# A nanobody against elongation factor 1-beta

A valine on a beta strand lies at the middle of this site on elongation factor 1-beta, a protein that helps drive translation. Two loops of the starting nanobody, CDR2 and CDR3, converge on it.

Target sequence: MGEVAAVYKIMLDMEKKEHIKDILKEIGAREIQEEPIGFGITALKVIFILEDSSGNTEELEKKINKIEGINSVQVEGVSLV

Starting nanobody: QVQLVESGGGLVQAGGSLRLSCAVSGRTSSVSAVGWFRQAPGKEREFVATILWNVDIALYADSVKGRFTISRDTAKNMVFLQMNSLKIEDTALYYCAVSTDRWIDLSNPEEQYAYWGQGTQVTVSS

The predicted pose of the binder on its target:
């Protein structure tokens, strides 16, 4: 089956950042990068590997949005693997 | 080069449904993703949905999630946008577009999609 690397930008409560990173790893994040965006705020750039399957991105985004401290989840792009 | 022809636009009452079609022709072997964009009068063109060509993975703008579904028929080189629960603010000229890049940058999508159709008008009335 085909695979895709999906890159998300996640805004969050900074006080919960490390806990959120742990949960993201548990749900399958392949890579997590911290991205300073100014004014003492850090976003996370998170990479997931998705397989050819209906509804994968919707289920993933719902899981991420349920994590306490998530302010927004936005897909920045996808890379064909 | 890739060529795109949209169809299926029209006038519809709020709450109604429409299905847009996009016929993709030309050098289709280079197609990596097909997307829908829309432009309302006086507004910037905005991303609506995209589907990867060789992998059945779709991505949607927040404003259309749960209401619109993008799908593809690779044997016929067609992409479809099923639009349900239409709102007046969905009124726009809808464009089909193709990316040939392996990286699909949704943060700056107009630069990422190289080929564009001429658009099909969707008008939602109360």
């Amino acid at each position: 089956m085909g695979e895709v690397a999906a890159v998300y930008k996640i805004m969050l409560d900074m006080e919960k950042k490390e806990h959120i990173k742990d949960i993201l790893k548990e749900i399958g994040a392949r890579e997590i990068q911290e991205e300073p965006i100014g004014f003492g705020i850090t976003a996370l750039k998170v990479i997931f590997i998705l397989e050819d399957s209906s509804g994968n991105t919707e289920e993933l985004e719902k899981k991420i949005n349920k994590i306490e401290g998530i302010n927004s989840v936005q897909v920045e792009g996808v890379s064909l693997v | 080069q890739v060529q795109l022809v949209e169809s299926g636009g029209g006038l519809v009452q709020a709450g109604g449904s429409l299905r847009l079609s996009c016929a993709v022709s030309g050098r289709t072997s280079s197609v990596s993703a097909v997307g829908w964009f829309r432009q309302a009068p006086g507004k910037e063109r905005e991303f609506v949905a995209t589907i990867l060509w060789n992998v059945d993975i779709a991505l949607y703008a927040d404003s259309v999630k749960g209401r619109f579904t993008i799908s593809r028929d690779t044997a016929k080189n067609m992409v479809f946008l099923q639009m349900n629960s239409l709102k007046i603010e969905d009124t726009a000229l809808y464009y089909c577009a193709v990316s040939t890049d392996r990286w699909i940058d949704l943060s700056n999508p107009e630069e990422q999609y190289a080929y564009w159709g001429q658009g099909t008008q969707v008008t939602v009335s109360s």

That valine is the target's Val78. CDR3 runs along its strand, making backbone hydrogen bonds to Glu76, Val78 and Leu80, while CDR2 covers the neighbouring surface around Val4, Leu50 and Thr57. Numbering is sequential along each chain and follows no antibody scheme.

The structures are computed, and each change in binding reflects a model's assessment of the interface rather than a measurement. Every design is made from, and compared with, the best one so far, which we call the parent.

## The target's strand and the surface beside it

How should we classify Arg102Thr in CDR3: better, worse or a tie? A predicted tie, so the parent stays. Arginine lies against the target's Leu80 and hydrogen-bonds to its backbone through both side chain and main chain. Threonine keeps only the main-chain bond, which suggests that the long side chain's contacts are dispensable.

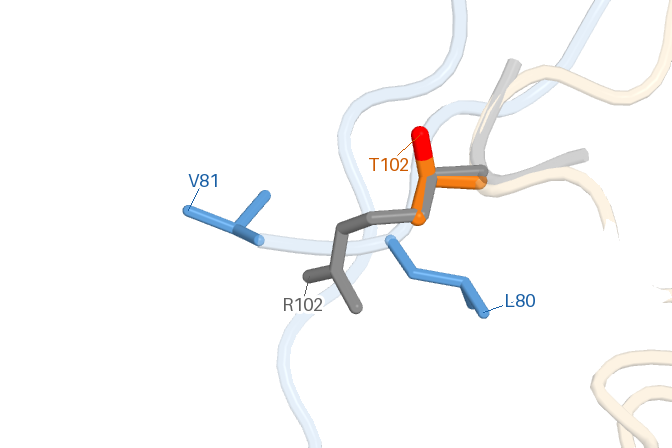
Arg102Thr beside the target's Leu80 and Val81, with the old side chain gray, the new one orange and target residues blue. Dashes in these pictures mark polar contacts in a single prediction; the text counts only contacts that most of the models share.

Is the binder improved by Ile104Val? It appears not; predicted binding worsens, and the parent stays. Ile104 pairs its backbone with the target's Val78 and rests its side chain there too. Valine is just one carbon smaller, but the model cannot place this design with confidence, so we cannot say which contacts suffer.

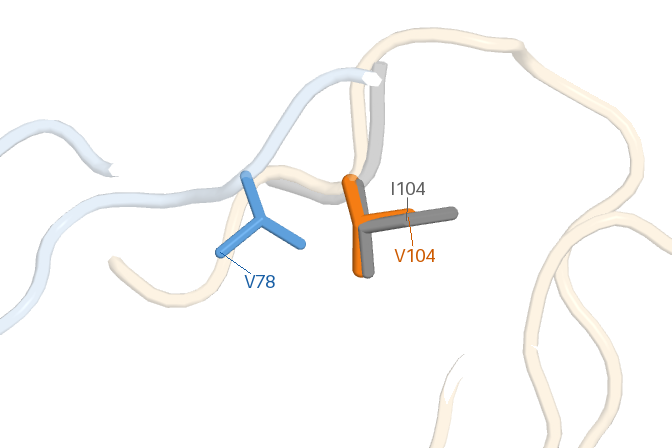
Ile104Val with the target's Val78.

We want a binder at least as good as the parent, so does Leu59Tyr in CDR2 clear that bar? Yes, and it is predicted to surpass it by a wide margin, becoming the new parent. Tyrosine touches the same target residues as leucine: Thr57, Val75 and Val78. Its broad ring probably covers this largely nonpolar patch more fully. The neighbours adjust, with the binder's Leu106 reaching the target's Gly77, while its Leu52 and Ile104 side chains leave Val78 and its Ile57 leaves Val4.

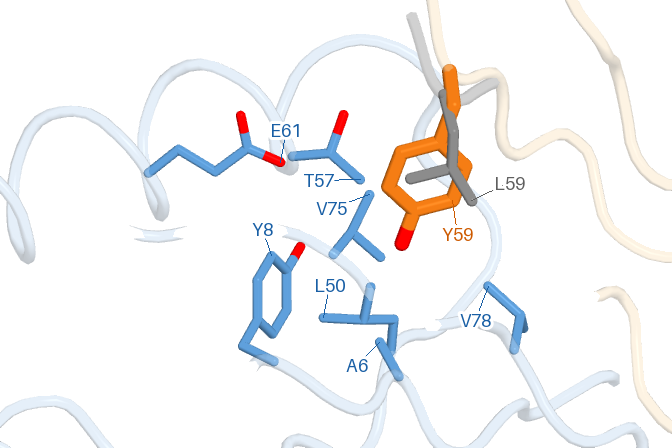
Leu59Tyr among the target's Tyr8, Thr57, Val75 and Val78.

Is the pair Tyr59Phe and Ser107Gly harmful or helpful? Neither, according to the prediction, and we keep the parent. Phenylalanine covers the same patch as tyrosine, and Gly107 preserves serine's main-chain bond to the target's Glu76. Unless the mutations offset each other, neither hydroxyl matters much in this parent.

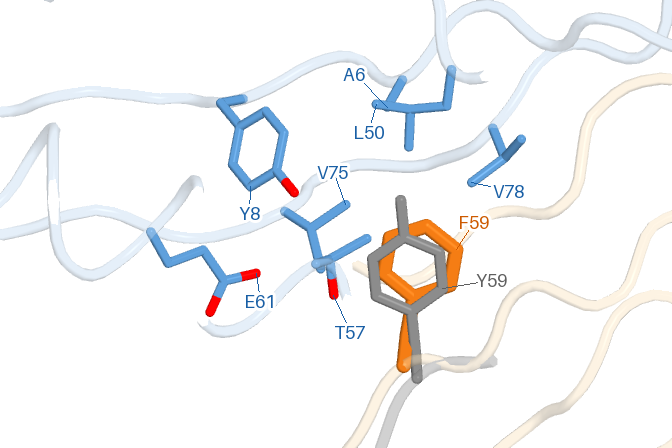
Tyr59Phe among the target's Tyr8, Thr57, Val75 and Val78.

If we swap in Tyr59Leu and Trp103Tyr, does the binder hold the target any differently? Yes, its predicted hold is far weaker, and the parent stays. Trp103 spreads across the target's Val7 and the stretch from Glu76 to Ser79, whereas the smaller tyrosine reaches only Ser79. The binder's Ser107 also loses its bond to Glu76. But returning to Leu59 undoes a large gain, so we cannot tell how much the tryptophan itself is worth.

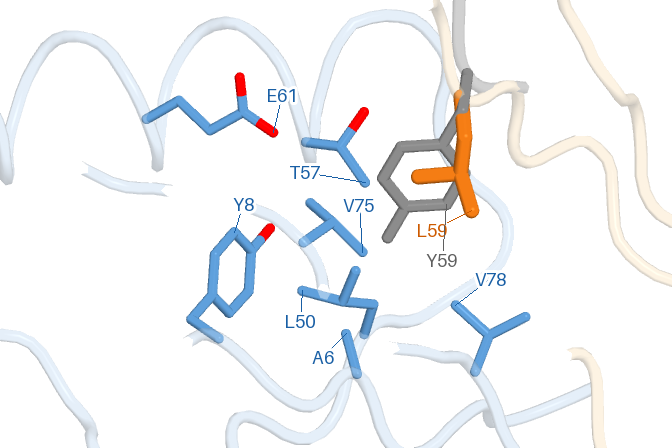
Tyr59Leu among the target's Tyr8, Thr57, Val75 and Val78.

Is there any binding penalty from Arg102Phe? Yes, the model predicts one, and the mutation is dropped. Phenylalanine keeps the main-chain bond to the target's Leu80 and loses arginine's side-chain contacts. Threonine loses the same ones at no cost, so the contacts do not explain the difference. Perhaps a bulky, rigid ring suits this end of the strand poorly.

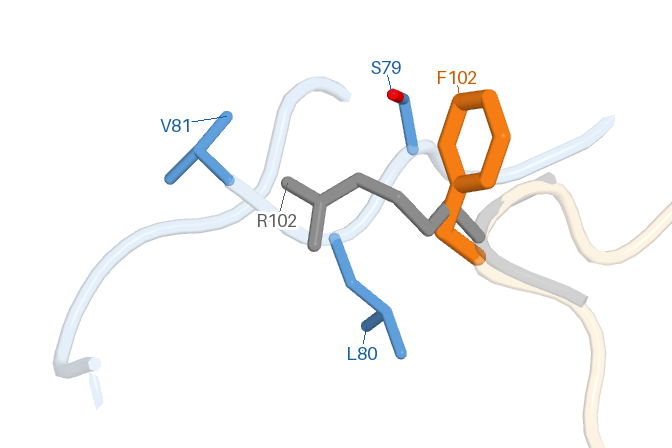
Arg102Phe near the target's Ser79, Leu80 and Val81.

## The binder's loops, on and off the contact surface

Where does the design with Val31Ile in CDR1 and Gln112Thr in CDR3 belong: better, worse or tied? It is predicted to be better, and it becomes the parent. Neither position makes steady contact with the target before or after, so the contacts offer no explanation. An effect on loop shape is possible, but we cannot assign it to either mutation.

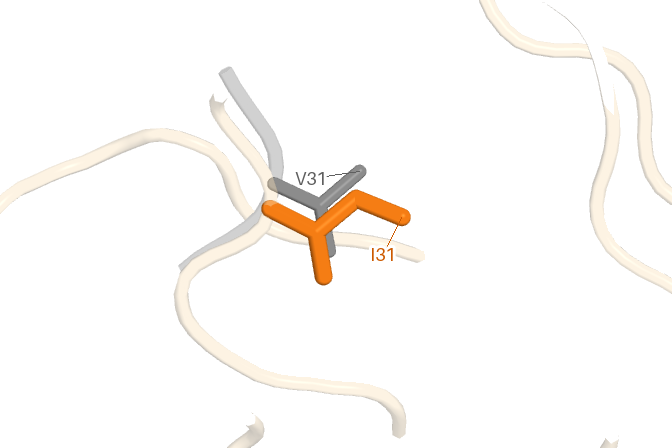
Val31Ile, with no target residue close enough to be drawn.

Does Asp56Gly in CDR2 improve the binder? It appears not; predicted binding is about the same, and the parent stays. The binder's Asp56 makes a hydrogen bond involving the backbone with the target's Asp52, but also brings like charges together. Glycine has no steady contact, and the binder's Leu52 regains its touch on Val78. Losing the bond and relieving the repulsion may roughly cancel.

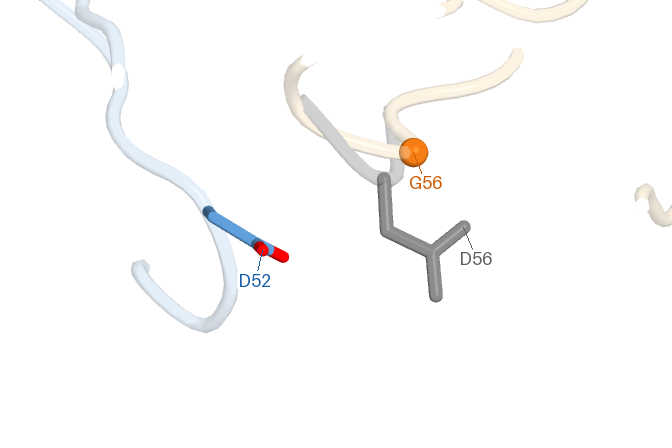
Asp56Gly beside the target's Asp52.

Does a design with Asp105Gln and Leu106Pro at least match the parent? No, it is predicted to fall far short and is set aside. Position 105 only grazes the target's Glu76 and Gly77 with either side chain. Leu106, however, lies against Val75 and Gly77 and pairs its backbone with Glu76, while proline merely brushes them. The binder's Trp103 and Ser107 lose their contacts with Glu76 as well. Proline lacks a backbone NH and fits strand pairing badly, making it the likelier cause, although it is not tested alone.

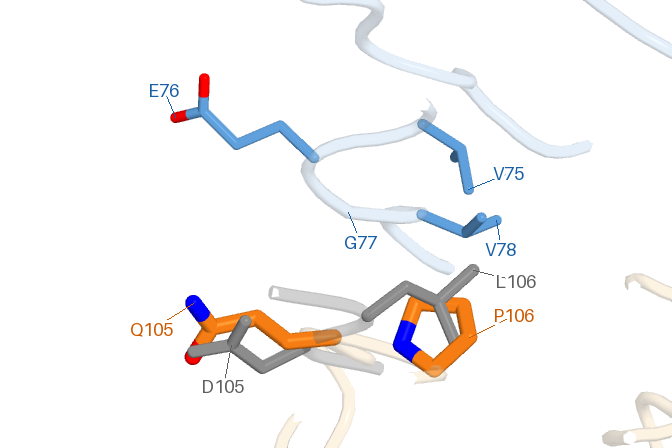
Leu106Pro and Asp105Gln along the target's Val75, Glu76, Gly77 and Val78.

Do Leu52Ile and Asp56Gly together help or harm? They help, the model predicts, and both pass into the new parent. Leu52 leans on the target's Val4, whereas isoleucine, branched closer to the backbone, meets Val78. Gly56 again gives up the bond to the target's Asp52, and the binder's Ile57 gains contact with the target's Thr57. Since Asp56Gly alone is a tie, the gain probably comes from isoleucine, either by itself or aided by the more flexible glycine.

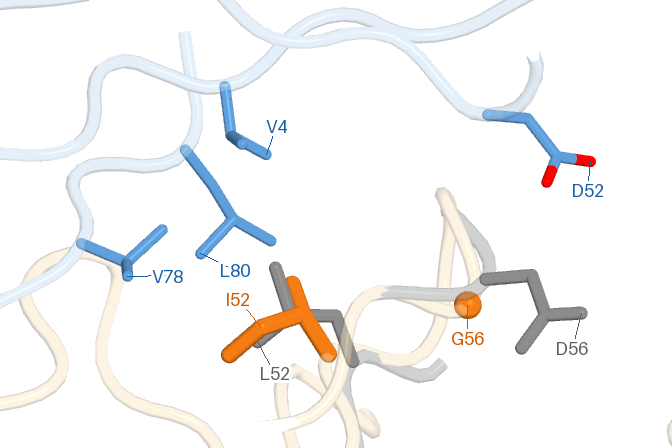
Leu52Ile and Asp56Gly with the target's Val4, Asp52, Val78 and Leu80.

## Around the target's Leu80 and Val75

If we put Ser32Asn into CDR1, does the grip change? Not really; it is predicted to be much as before, so Ser32 stays. Both small polar side chains sit against the target's Leu80. The binder's Ile104 now touches Leu80 too, with no evident benefit.

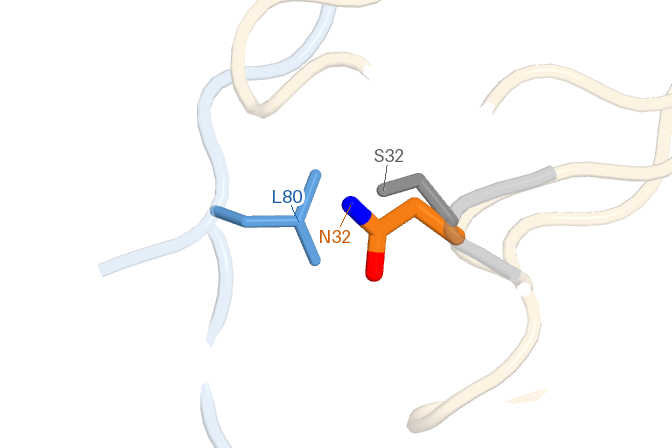
Ser32Asn beside the target's Leu80.

Do Tyr59Arg and Arg102Asn carry a binding penalty? Yes, a large predicted one, and the parent stays. In this parent, Tyr59 hydrogen-bonds to the target's Tyr8 as well as covering Thr57, Val75 and Val78. Arginine keeps Val75, hydrogen-bonds to Thr57 and forms a salt bridge with Glu61, but loses Tyr8 and Val78. The binder's Lys65 gains a salt bridge to the target's Glu58, while its Ile57 and Ala58 let go of the target's Thr57.

Asn102 keeps only the main-chain bond to the target's Leu80, just as the harmless threonine does. That points toward position 59, without isolating it, and suggests that new charge pairs are a poor exchange for a well-seated ring.

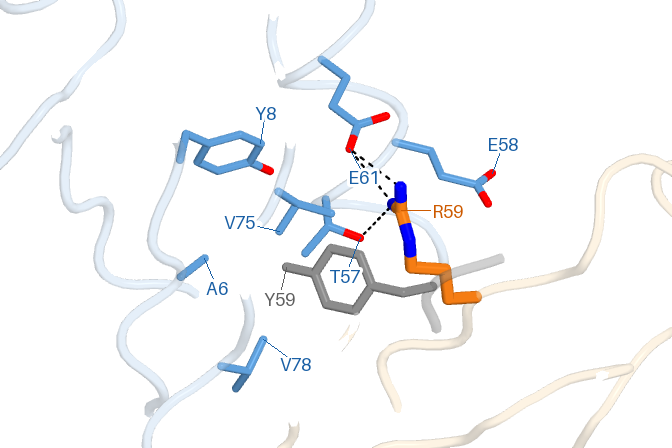
Tyr59Arg among the target's Tyr8, Thr57, Glu58, Glu61, Val75 and Val78.

Should we call Ile104Leu with Asp105Asn better, worse or a tie? Worse, by prediction, so neither is kept. Leu104 retains the backbone bond to the target's Val78 and adds side-chain contact with Val78 and Leu80. Asn105 skims Glu76, where aspartate skims both Glu76 and Gly77. These contacts do not explain the loss. Isoleucine's shape may support the loop in a way that valine and leucine cannot, though here Asn105 could be responsible.

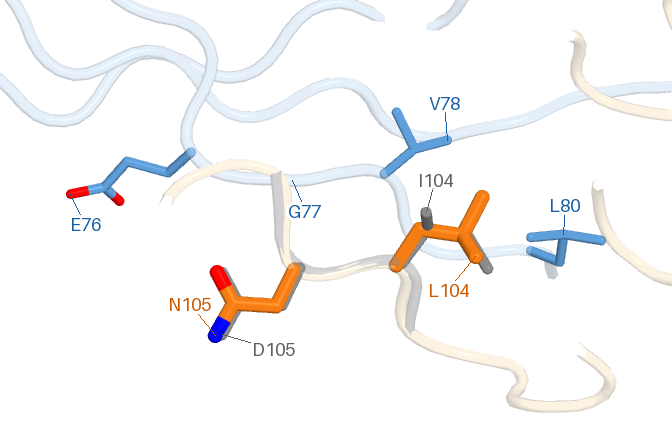
Ile104Leu and Asp105Asn near the target's Glu76, Gly77, Val78 and Leu80.

Is the binder improved by Ser32Glu and Arg102Glu? It appears not; predicted binding weakens, and the parent stays. Glu32 still touches the target's Leu80, Glu102 keeps only the main-chain bond to it, and the binder's Ile57 loses the target's Thr57. Two carboxylates beside a nonpolar leucine, on a generally acidic target, may be unfavorable, but their separate effects are unknown.

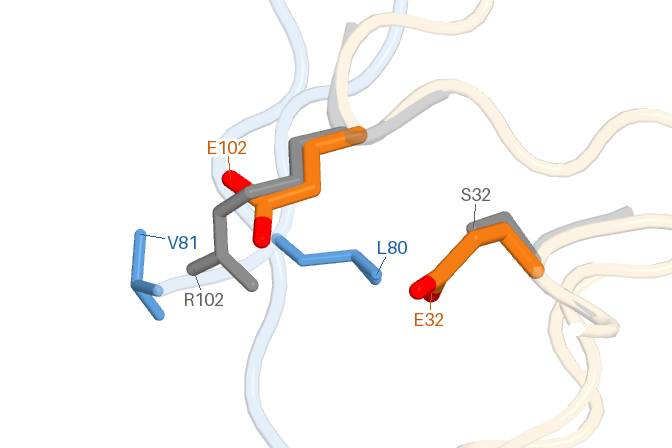
Arg102Glu and Ser32Glu near the target's Leu80 and Val81.

Is Ser32Phe at least the parent's equal? No, it falls far below in predicted binding and is dropped. Where serine touches only the target's Leu80, the ring also reaches Val4, Val78 and Ser79, and the binder's Ile104 regains side-chain contact with Val78. Yet the binder's Trp103 loses the target's Val7, Glu76 and Gly77. The ring seems to win its contacts by crowding the tryptophan out of place.

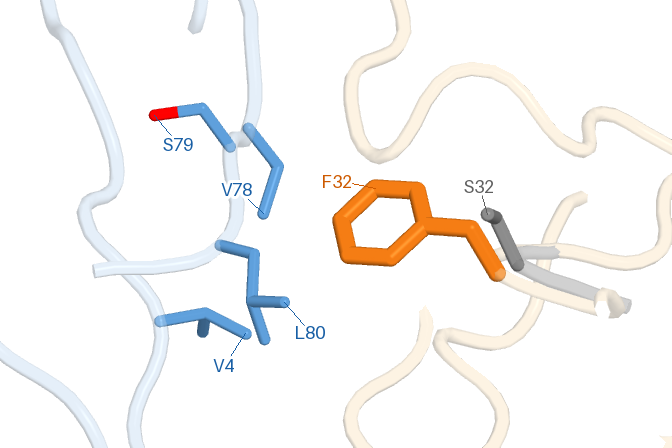
Ser32Phe among the target's Val4, Val78, Ser79 and Leu80.

Is Ser32Met with Tyr59Thr helpful or harmful? Very harmful, the model predicts, and the parent stays. Met32 touches the target's Leu80, as serine does. Thr59 hydrogen-bonds to the target's Thr57 and touches Val75, but no longer reaches Tyr8 or Val78. CDR2 rearranges: Ile52 gains the target's Val4 and Leu80, Ile57 trades Thr57 for Val4, and Val55 leaves Glu51. The binder's Trp103 also loses Glu76. Both the missing ring at 59 and the added bulk at 32 could contribute.

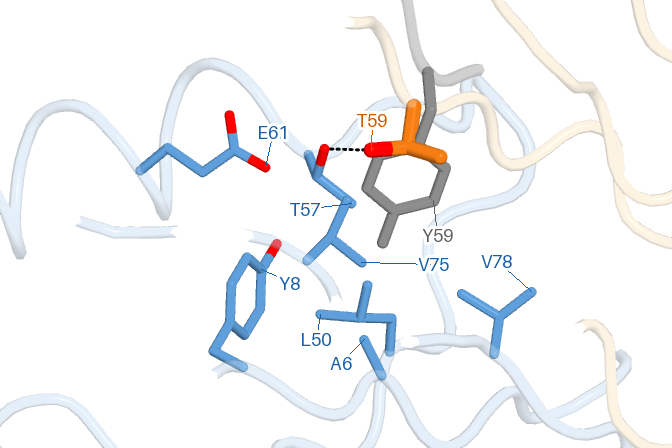
Tyr59Thr among the target's Tyr8, Thr57, Val75 and Val78.

## The whole interface

The best design overall carries Val31Ile, Leu52Ile, Asp56Gly, Leu59Tyr and Gln112Thr. It is predicted to bind far better than the starting nanobody, and its interface is modelled with confidence.

Final nanobody: QVQLVESGGGLVQAGGSLRLSCAVSGRTSSISAVGWFRQAPGKEREFVATIIWNVGIAYYADSVKGRFTISRDTAKNMVFLQMNSLKIEDTALYYCAVSTDRWIDLSNPEETYAYWGQGTQVTVSS

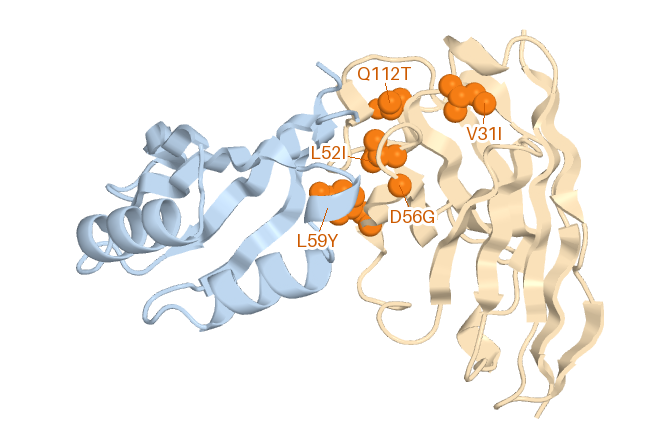
The final complex, with the target pale blue, the binder pale orange and the side chains that differ from the start as orange spheres.

So what does this target want? The predictions favor a CDR3 that pairs its backbone with the target's Glu76, Val78 and Leu80, with Trp103 lying across the strand, isoleucine at 104 and leucine at 106. In CDR2 they favor an aromatic ring at 59, tyrosine or probably phenylalanine, over the target's Thr57, Val75 and Val78. They also favor Ile52 against Val78, at least alongside Gly56. The binder's Val55, Ile57 and Ala58, and the salt bridge from its Lys65 to the target's Glu61, complete the modelled interface but are not varied.

At the edge, binder position 32 does best small and polar, and 102 accepts arginine or threonine. Ile31 and Thr112 are favored as a pair, for reasons the contacts do not reveal. The predictions argue against phenylalanine at 32 or 102 and valine at 104. Less directly, because the mutations come in pairs, they discourage proline in the paired strand, acidic residues around the target's Leu80, and trading the ring at 59 for a short or charged side chain.